A tyrosine on a loop of the target, a DUF4253 domain-containing protein from Aeromicrobium, marks one end of the site. Acidic residues and tryptophans lie near it, and beyond them run a helix with exposed hydrophobic side chains and two further loops. The binder is an 80-residue minibinder. Every structure and every effect on binding described here comes from computation, not experiment.

Target sequence: MRPVDGERDGFLVEVPVPVSRALGPHRQDVQLWLEVLDATYDEDEGWESLDAQLRWNAEGARLEREIDAWLRPDAVVALPRDPAVVHLRLMAEYGNALWDDGDDADLGDLPLTDDLVRDLDAWNTAWEMHARFEDQPLPTSWEHEAHRLRDELQRQLGPGYEVRLDL

Starting binder: RRFADEFMRLLDAIEPIAEARRRRRRRAEDEEDAPVPPREEEEEEEVEEVAERFFSRWEGFAGRALLRFLESLMEALFRR

Predicted complex (target, then binder):
């Protein structure tokens, strides 16, 4: 039919839904993200679990990217994260040497070199032989090797992990 | 629950100020003689006062983190 002659006011400023706000279309997702914070984080006790912390960080990062895209080119936004630290314990025991809060840590899920995994196994096997047989002393280098393994684990895993040695 | 409700309430308190500023800027673009607005500084002070009341009660990680988030949102809302 007839184009509206020259009228453009609603077109340039018309945005569908509460997008005149800072969060634009992401307001509900931010609210849900903060509700997860309320449900899983306490100022005195911290996060209820590492998994809750990691999920909250990941959603924060996703929302940051989407809100930045919404705000371009005018500005950037930073959504907060609480940097997660995975706590691992290096402790020789039957069947496993690396532990996450009392459970076996799955070495296959960790970014470790094959050489380090082999060295961990050899170190733990020496302990198992000692623990099983009364006349099998630990190698004299066993404790020094424990410290080297802890340091190498920490180096390969990076700052997102904290590896403690438990002799 | 505490952080979600209070933060969203804070954004709701700030939004009318930001919308009014955006409408004034649009009118200024349509009018050659739009007044230079000391009002934009006044609005920033109002928002800062609202934010200060909210965050003065929160000292932990979550409060400081949400303050930084709010600050980045306000930079986006009030600066070009």
């Amino acid at each position: 039919m007839r184009p509206v002659d020259g009228e453009r006011d609603g077109f340039l400023v018309e945005v569908p839904v509460p997008v005149s706000r800072a969060l634009g279309p992401h307001r509900q997702d931010v609210q849900l993200w903060l509700e997860v914070l309320d449900a899983t984080y306490d100022e005195d006790e911290g996060w209820e679990s590492l998994d809750a912390q990691l999920r909250w960080n990941a959603e924060g990062a996703r929302l940051e990217r989407e809100i930045d895209a919404w705000l371009r080119p005018d500005a950037v936004v930073a959504l907060p994260r609480d940097p997660a630290v995975v706590h691992l314990r290096l402790m020789a025991e039957y069947g496993n040497a690396l532990w996450d809060d009392g459970d076996d840590a799955d070495l296959g899920d960790l970014p470790l070199t094959d050489d380090l995994v082999r060295d961990l196994d050899a170190w733990n096997t020496a302990w198992e032989m000692h623990a099983r047989f009364e006349d099998q002393p630990l190698p004299t280098s066993w404790e020094h090797e424990a410290h080297r393994l802890r340091d190498e684990l920490q180096r390969q895993l990076g700052p997102g992990y904290e590896v403690r040695l438990d002799l | 629950r505490r952080f979600a409700d209070e933060f969203m309430r804070l954004l709701d308190a700030i939004e009318p100020i930001a919308e009014a500023r955006r409408r004034r800027r649009r009118r200024a673009e349509d009018e050659e003689d739009a007044p230079v607005p000391p009002r934009e500084e006044e609005e920033e002070e109002e928002v800062e006062e609202v934010a200060e009341r909210f965050f003065s009660r929160w000292e932990g990680f979550a409060g400081r983190a949400l303050l930084r988030f709010l600050e980045s949102l306000m930079e986006a809302l009030f600066r070009r």

The binder's first helix lays F3, A4, F7, M8 and L11 along the target from L37 to L23, and its D12 pairs with target R27. On its third helix, F61 sits among target Y41, W56, R81 and D82, while F69 covers target V30, W33, V77, L79 and P80. Each variant is compared with its parent, the best design up to that point. All replacements are in the binder.

## Variant 1: F61V, L73I, A76G

With F61V, L73I and A76G, predicted affinity is far lower than the parent's. No reliable pose emerges. In the parent, F61 packs against target Y41 and W56, L73 against target A22, L23 and V77, and A76 against target L71. Valine has less reach than phenylalanine, and all three new residues are poorer helix formers, so either packing or the third helix itself may suffer.

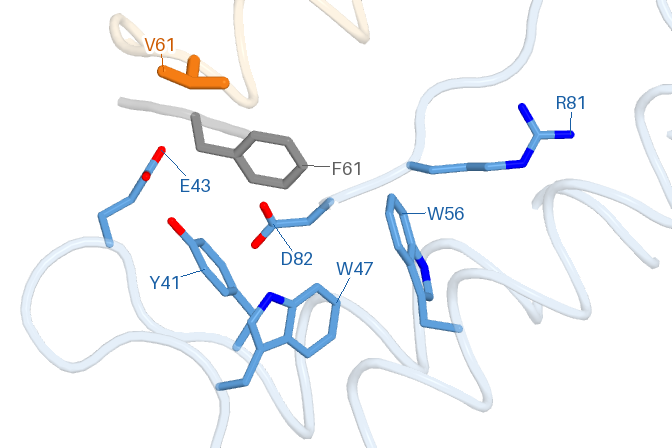
F61V laid onto the parent's pose near target Y41, W56, R81 and D82, with the old side chain gray, the new one orange and target residues blue. Throughout, dashed lines are the polar contacts of just the one model drawn; the description keeps to bonds found in a majority of the models.

## Variant 2: R2S

R2S strengthens predicted binding. Arginine only grazes target D38, despite their opposite charges, whereas serine hydrogen bonds to it. A short hydroxyl side chain probably suits this spot just before the first helix, where the backbone of binder F3 and A4 already holds D38 close. This variant becomes the parent.

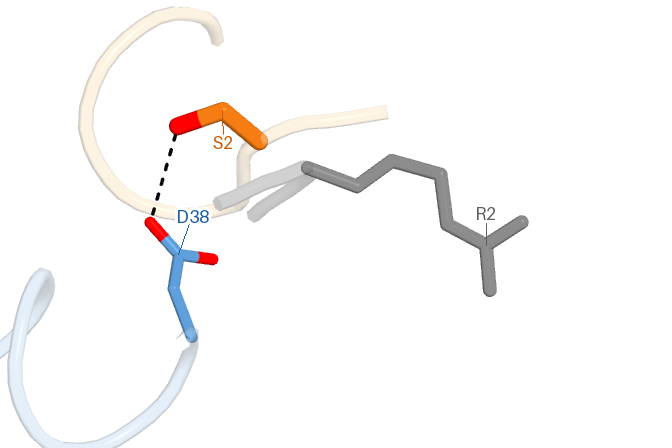
R2S beside target D38.

## Variant 3: A13L, E15M, L77E

Swapping in A13L, E15M and L77E is expected to leave a weaker binder. The pose is different. Binder E15 hydrogen bonds to target S20 and the backbone of R21 and A22; methionine, which cannot replace those bonds, only packs on A22. Position 77 leaves target R21 and A22 and brushes L71, and the new L13 scarcely reaches target L12. A looser hold on the S20 to A22 loop is a plausible cause.

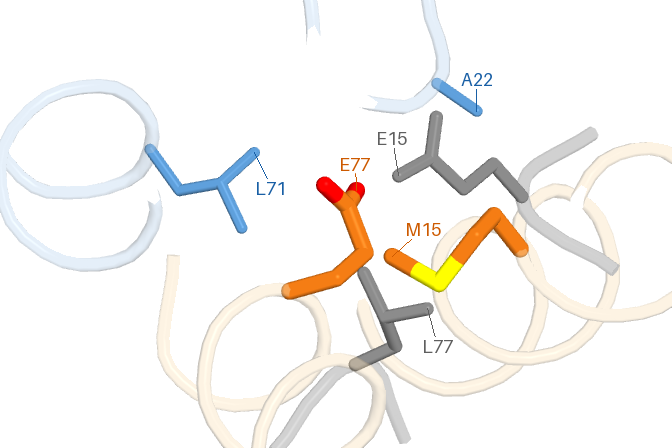
E15M and L77E with target A22 and L71, the old binder laid onto the new pose.

## Variant 4: L11F, R23F, F61W

L11F, R23F and F61W together are probably far looser than the parent, by prediction. Binder F11 still packs on target L23, F23 finds target L12 and V13, and W61 keeps most of phenylalanine's neighbors. Yet the pose shifts: binder S2 and A4 lose their hydrogen bonds to target D38, and binder D5 approaches the like charge of target E35. The added bulk may displace the start of the first helix, though no single ring can be blamed.

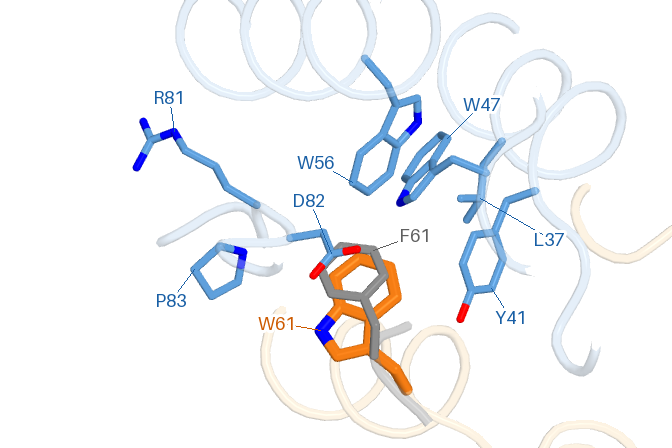
F61W among target Y41, W56, R81 and D82.

## Variant 5: M8F

Against the parent, the M8F variant loses heavily on predicted affinity. Methionine packs on target R27, and phenylalanine adds L23 and Q31. However, the pose shifts, and binder F3, A4 and L11 lose their packing on target E43, E35 and L23, respectively. A rigid ring seems to gain its own contacts at the expense of the rest of the helix.

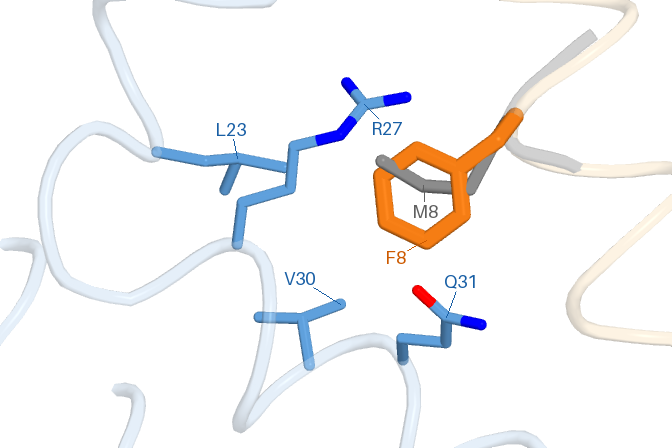
M8F near target L23, R27 and Q31, the old binder laid onto the new pose.

## Variant 6: A4S, M8Q, E15N

Introduce A4S, M8Q and E15N and the model shows a steep decline in binding. There is no dependable pose to inspect. The parent's A4 rests on target L34 and E35, and its M8 on target R27, so making both polar may weaken that packing. Asparagine at 15 is also shorter than the glutamate that bonds to the target's S20 loop, and lacks its charge.

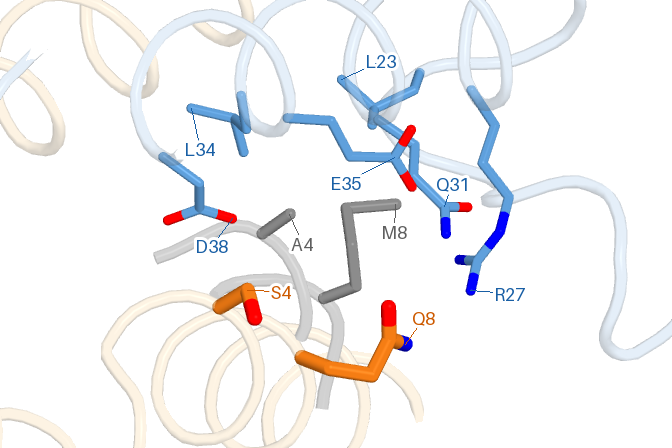
M8Q and A4S laid onto the parent's pose near target R27, Q31, L34 and E35.

## Variant 7: L11Y, P16E, W58K

With L11Y, P16E and W58K, predicted affinity is higher. Tyrosine keeps leucine's packing on target L23 and adds hydrogen bonds to the backbone of A22 and L23. Where W58 hardly meets target E43, lysine packs on E43 and D44 and forms a salt bridge with D44. Position 16 has no lasting contact either way, but removing a proline may steady the first helix.

Elsewhere, the backbone of binder F61 gains a bond to target Y41, while some contacts, including binder A76 on target L71, lapse. Any of the replacements could account for the gain, and all three carry forward in the new parent.

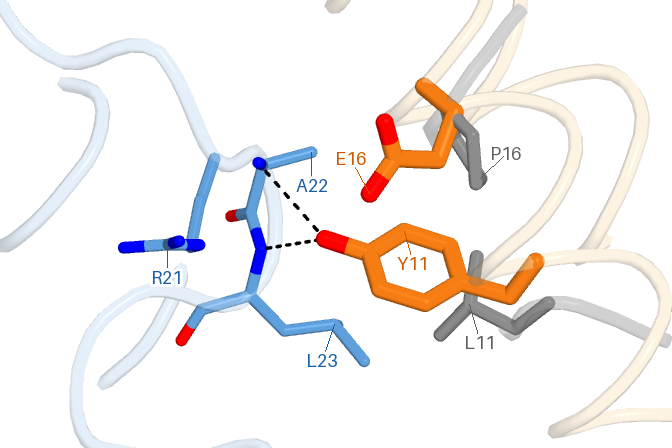
L11Y and P16E near target R21, A22 and L23, the old binder laid onto the new pose.

## Variant 8: E15R, E71A, L73E

E15R, E71A and L73E greatly weaken predicted binding. The model settles on no convincing pose. In this parent, E15 lies against target R21, so arginine would bring like charges together. Glutamate at 73 would put a charge where leucine packs on target L23 and V77. Both look more suspect than the loss of binder E71, which has no regular partner on the target.

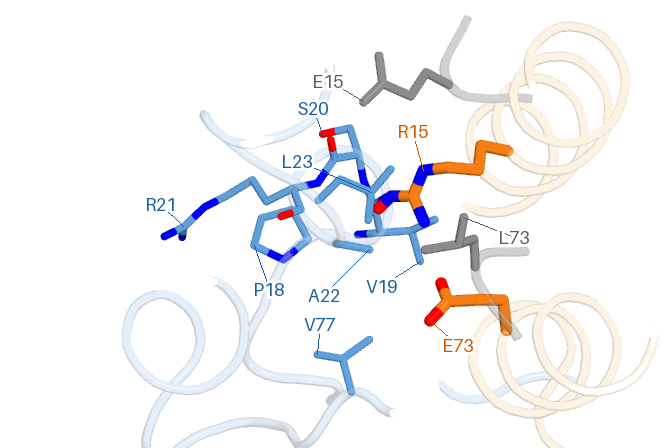
E15R and L73E near target R21, L23 and V77.

## Variant 9: E15M, F61P, E71L

Swapping in E15M, F61P and E71L should, by the model, leave a much weaker binder. The pose is again unresolved. Binder F61 contributes both its ring and backbone hydrogen bonds to target Y41 and E43. Proline has neither an aromatic ring nor a backbone NH, which makes it a likely culprit, although the acid beside target R21 is removed at the same time.

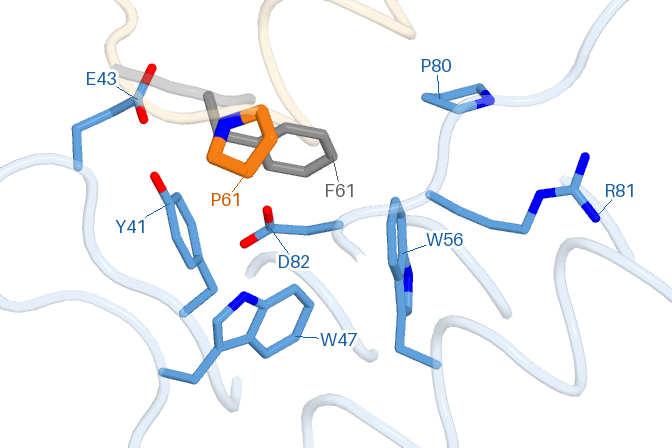
F61P laid onto the parent's pose near target Y41, E43, W56 and R81.

## Variant 10: S72Q

S72Q is predicted to be practically indistinguishable from the parent. Glutamine packs on target V77, as serine does, and adds a hydrogen bond to the backbone of A78. The salt bridge from binder K58 to target D44 drops out. Position 72 appears to accept either polar side chain, and the parent stays.

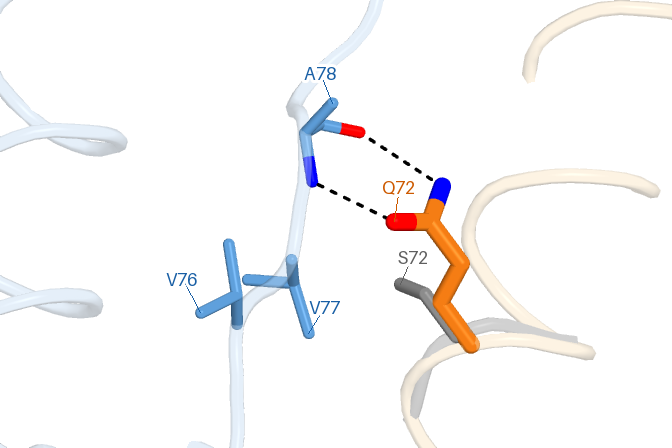
S72Q beside target V77 and A78, the old binder laid onto the new pose.

## Variant 11: L77E

Against the parent, the L77E variant ties on computed affinity. Glutamate retains leucine's packing on target R21 and A22 and hydrogen bonds to the A22 backbone, so this position evidently need not be hydrophobic. That points to A13L or E15M as the trouble in variant 3, though the parent was different then. L77 is kept.

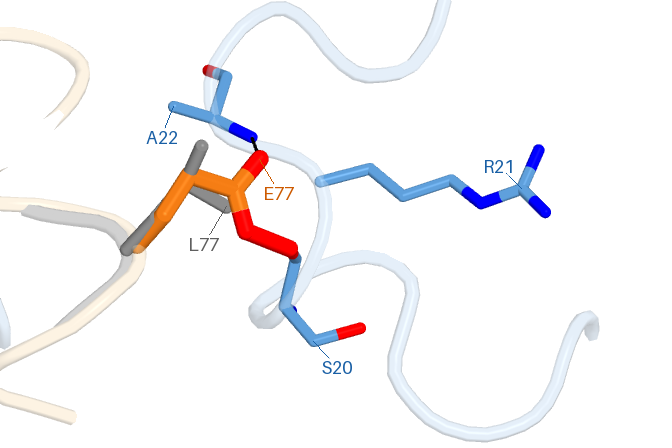
L77E beside target S20, R21 and A22.

## Variant 12: F3L

Introduce F3L and there is no real shift in predicted binding. Leucine gives up the ring's packing on target L37 and E43 but keeps the backbone hydrogen bond to D38. Binder F69 picks up target V30, and binder S72 the backbone of target A78, while K58 loses its salt bridge. The backbone at position 3 may matter more than the ring. F3 stays.

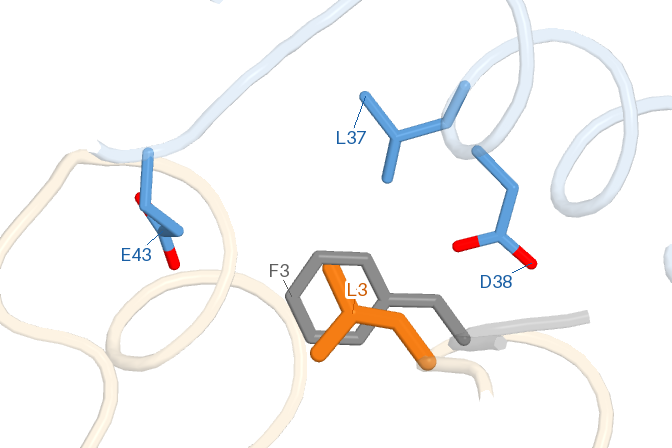
F3L near target L37, D38 and E43.

## Variant 13: E19D

With E19D, predicted affinity is similar to the parent's. Glutamate has no persistent target contact, and aspartate only skims target S20; binder L77 also reaches target V19. Shortening an acid at the rim seems to matter little, and the replacement is not kept.

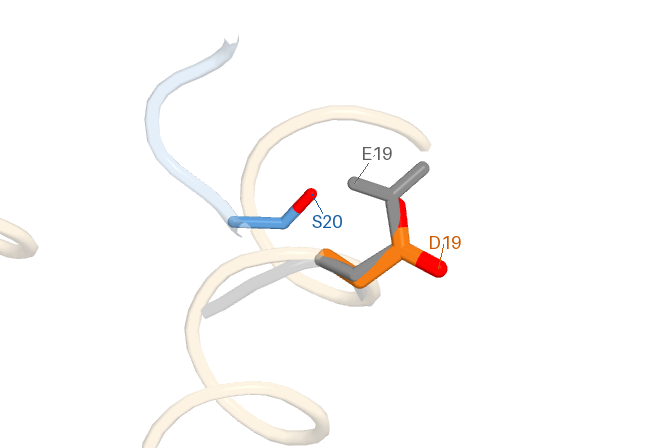
E19D near target S20.

## Variant 14: A62H

A62H weakens modelled binding. Alanine packs on target Y41 and bonds through its backbone to E43. Histidine reaches further, to target L37, W47 and W56, but the backbone bond disappears and the pose shifts. Binder F61 also loses its bond to target Y41, and K58 its salt bridge. A small side chain probably lets this end of the third helix sit close to the loop.

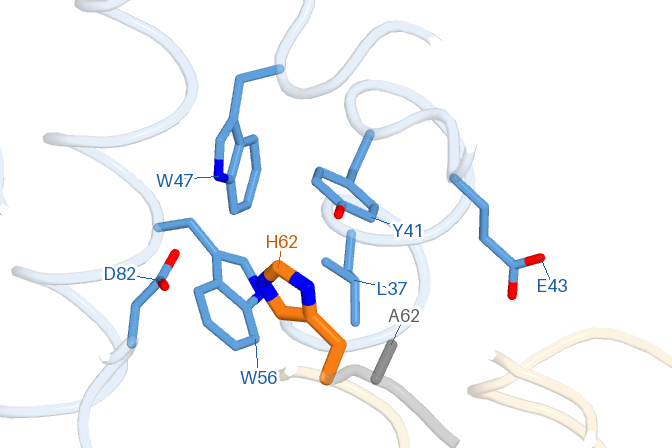
A62H among target L37, Y41, W47 and W56.

## Variant 15: E48W

Swapping in E48W is expected to leave an equally good binder. Neither residue at this position on the second helix makes steady contact with the target. Remote contacts vary: binder F69 and S72 gain, while K58 loses its salt bridge and F61 and A62 their backbone bonds to target E43. Nothing at position 48 explains those changes, and the parent stands.

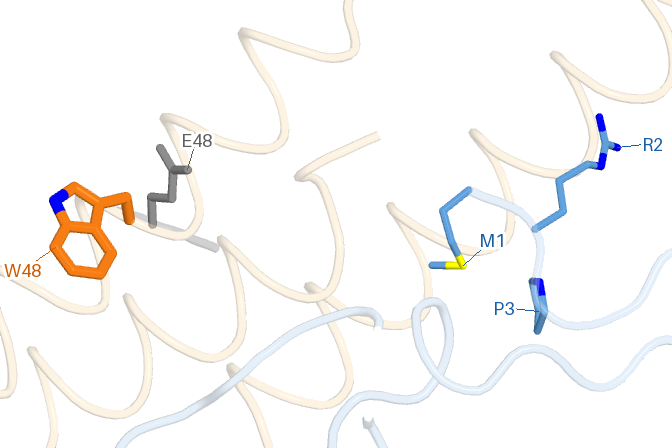
E48W with target M1, R2 and P3.

## Variant 16: F7K, E15A, E71L

F7K, E15A and E71L come out as probably far looser than the parent in the model. No trustworthy pose is found. Binder F7 covers target L34, a hydrophobic surface poorly suited to lysine's charge. Alanine at 15 also removes the acid next to target R21, and the effects cannot be separated.

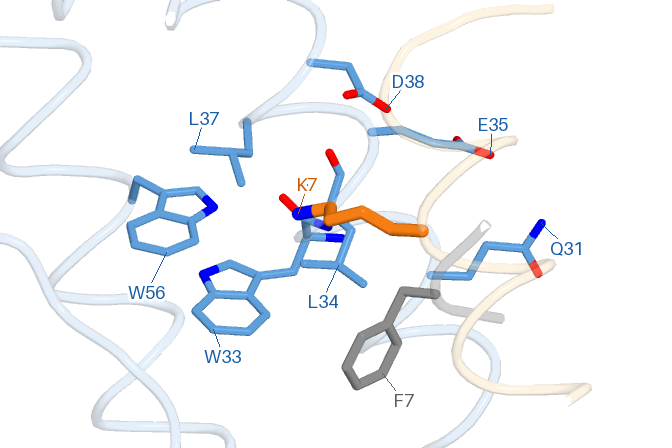
F7K laid onto the parent's pose near target W33, L34 and L37.

## Variant 17: A4F, A65F, L66I

Against the parent, the variant with A4F, A65F and L66I loses by a wide margin on predicted affinity. Its pose is uncertain. The parent's A4 sits against target L34 and E35, and its A65 against target P80, probably leaving little room for rings. Isoleucine at 66 also alters the shape presented to target L34.

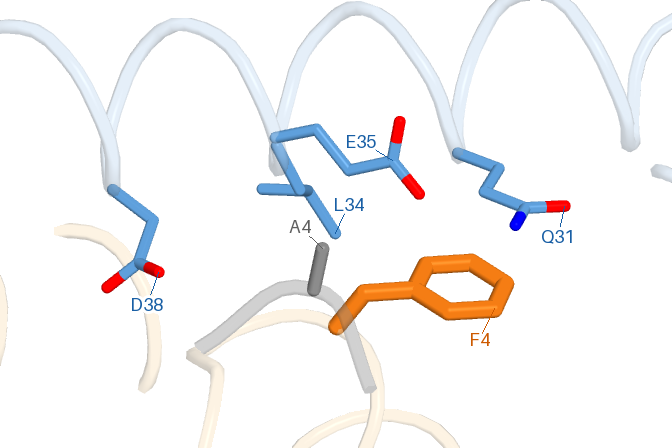
A4F near target Q31, L34, E35 and D38.

## Variant 18: F3Y, F7A, E19R

Introduce F3Y, F7A and E19R and predicted binding declines sharply. Tyrosine adds a hydrogen bond to target E43 but leaves L37. Alanine at 7 hardly reaches target L34, and binder L66 loses L34 as well. Arginine at 19 sits near the like charge of target R21, and binder K58 comes away from target E43 and D44. Uncovering L34 and adding repulsion are plausible causes, which new contacts such as binder Y11 on target R27 do not offset.

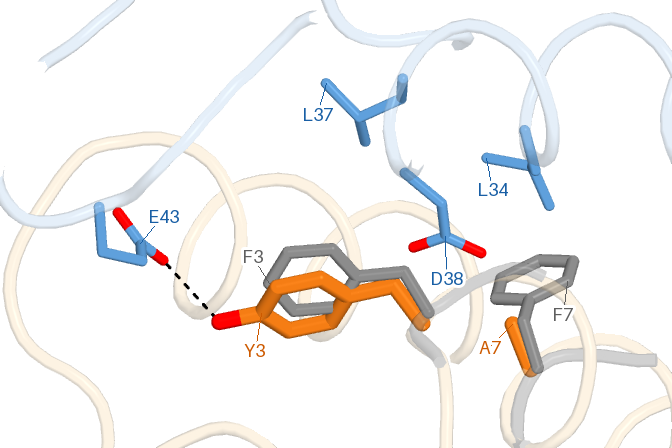
F3Y and F7A near target L34, L37, D38 and E43.

## What the target favors

The best design is variant 7, which carries R2S, L11Y, P16E and W58K. It has a confident modelled interface and is predicted to bind far better than the starting binder.

Final binder: RSFADEFMRLYDAIEEIAEARRRRRRRAEDEEDAPVPPREEEEEEEVEEVAERFFSRKEGFAGRALLRFLESLMEALFRR

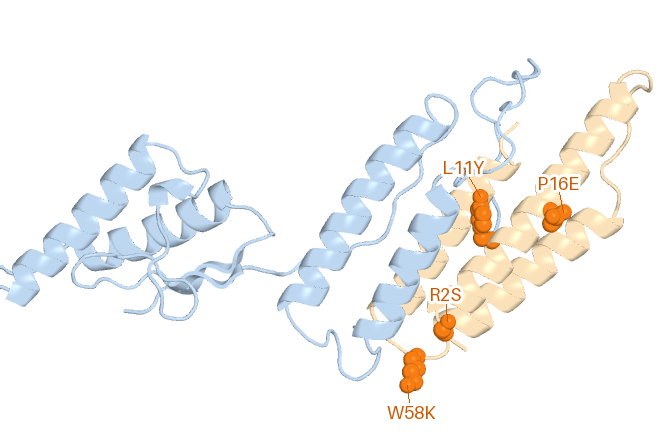
The final complex, with the target pale blue, the binder pale orange and side chains that differ from the start as orange spheres.

The predictions favor a hydrophobic center, with binder F7 and L66 on target L34, F69 on target W33, L79 and P80, L73 on target L23 and V77, and F61 between target Y41, W56 and R81. Alanine suits the close approach at binder position 62, and probably at 4 and 65. Methionine is preferred to a ring at 8. Of these preferences, only those at 8 and 62 rest on single replacements.

At the edges, the predictions favor polar groups that meet a specific partner: binder S2 at target D38, D12 at target R27, and Y11 at the backbone of target A22 and L23. K58 complements target D44, though its salt bridge can vanish with no net predicted cost. Binder E15 is worth keeping beside target R21, since every variant replacing it fares worse, albeit always with other changes. Positions 3, 19, 48, 72 and 77 each tolerate the single replacement tried.

The things to avoid appear to be charge in the hydrophobic center, positive side chains near target R21, and bulk that gains local contacts while shifting the binder out of its pose.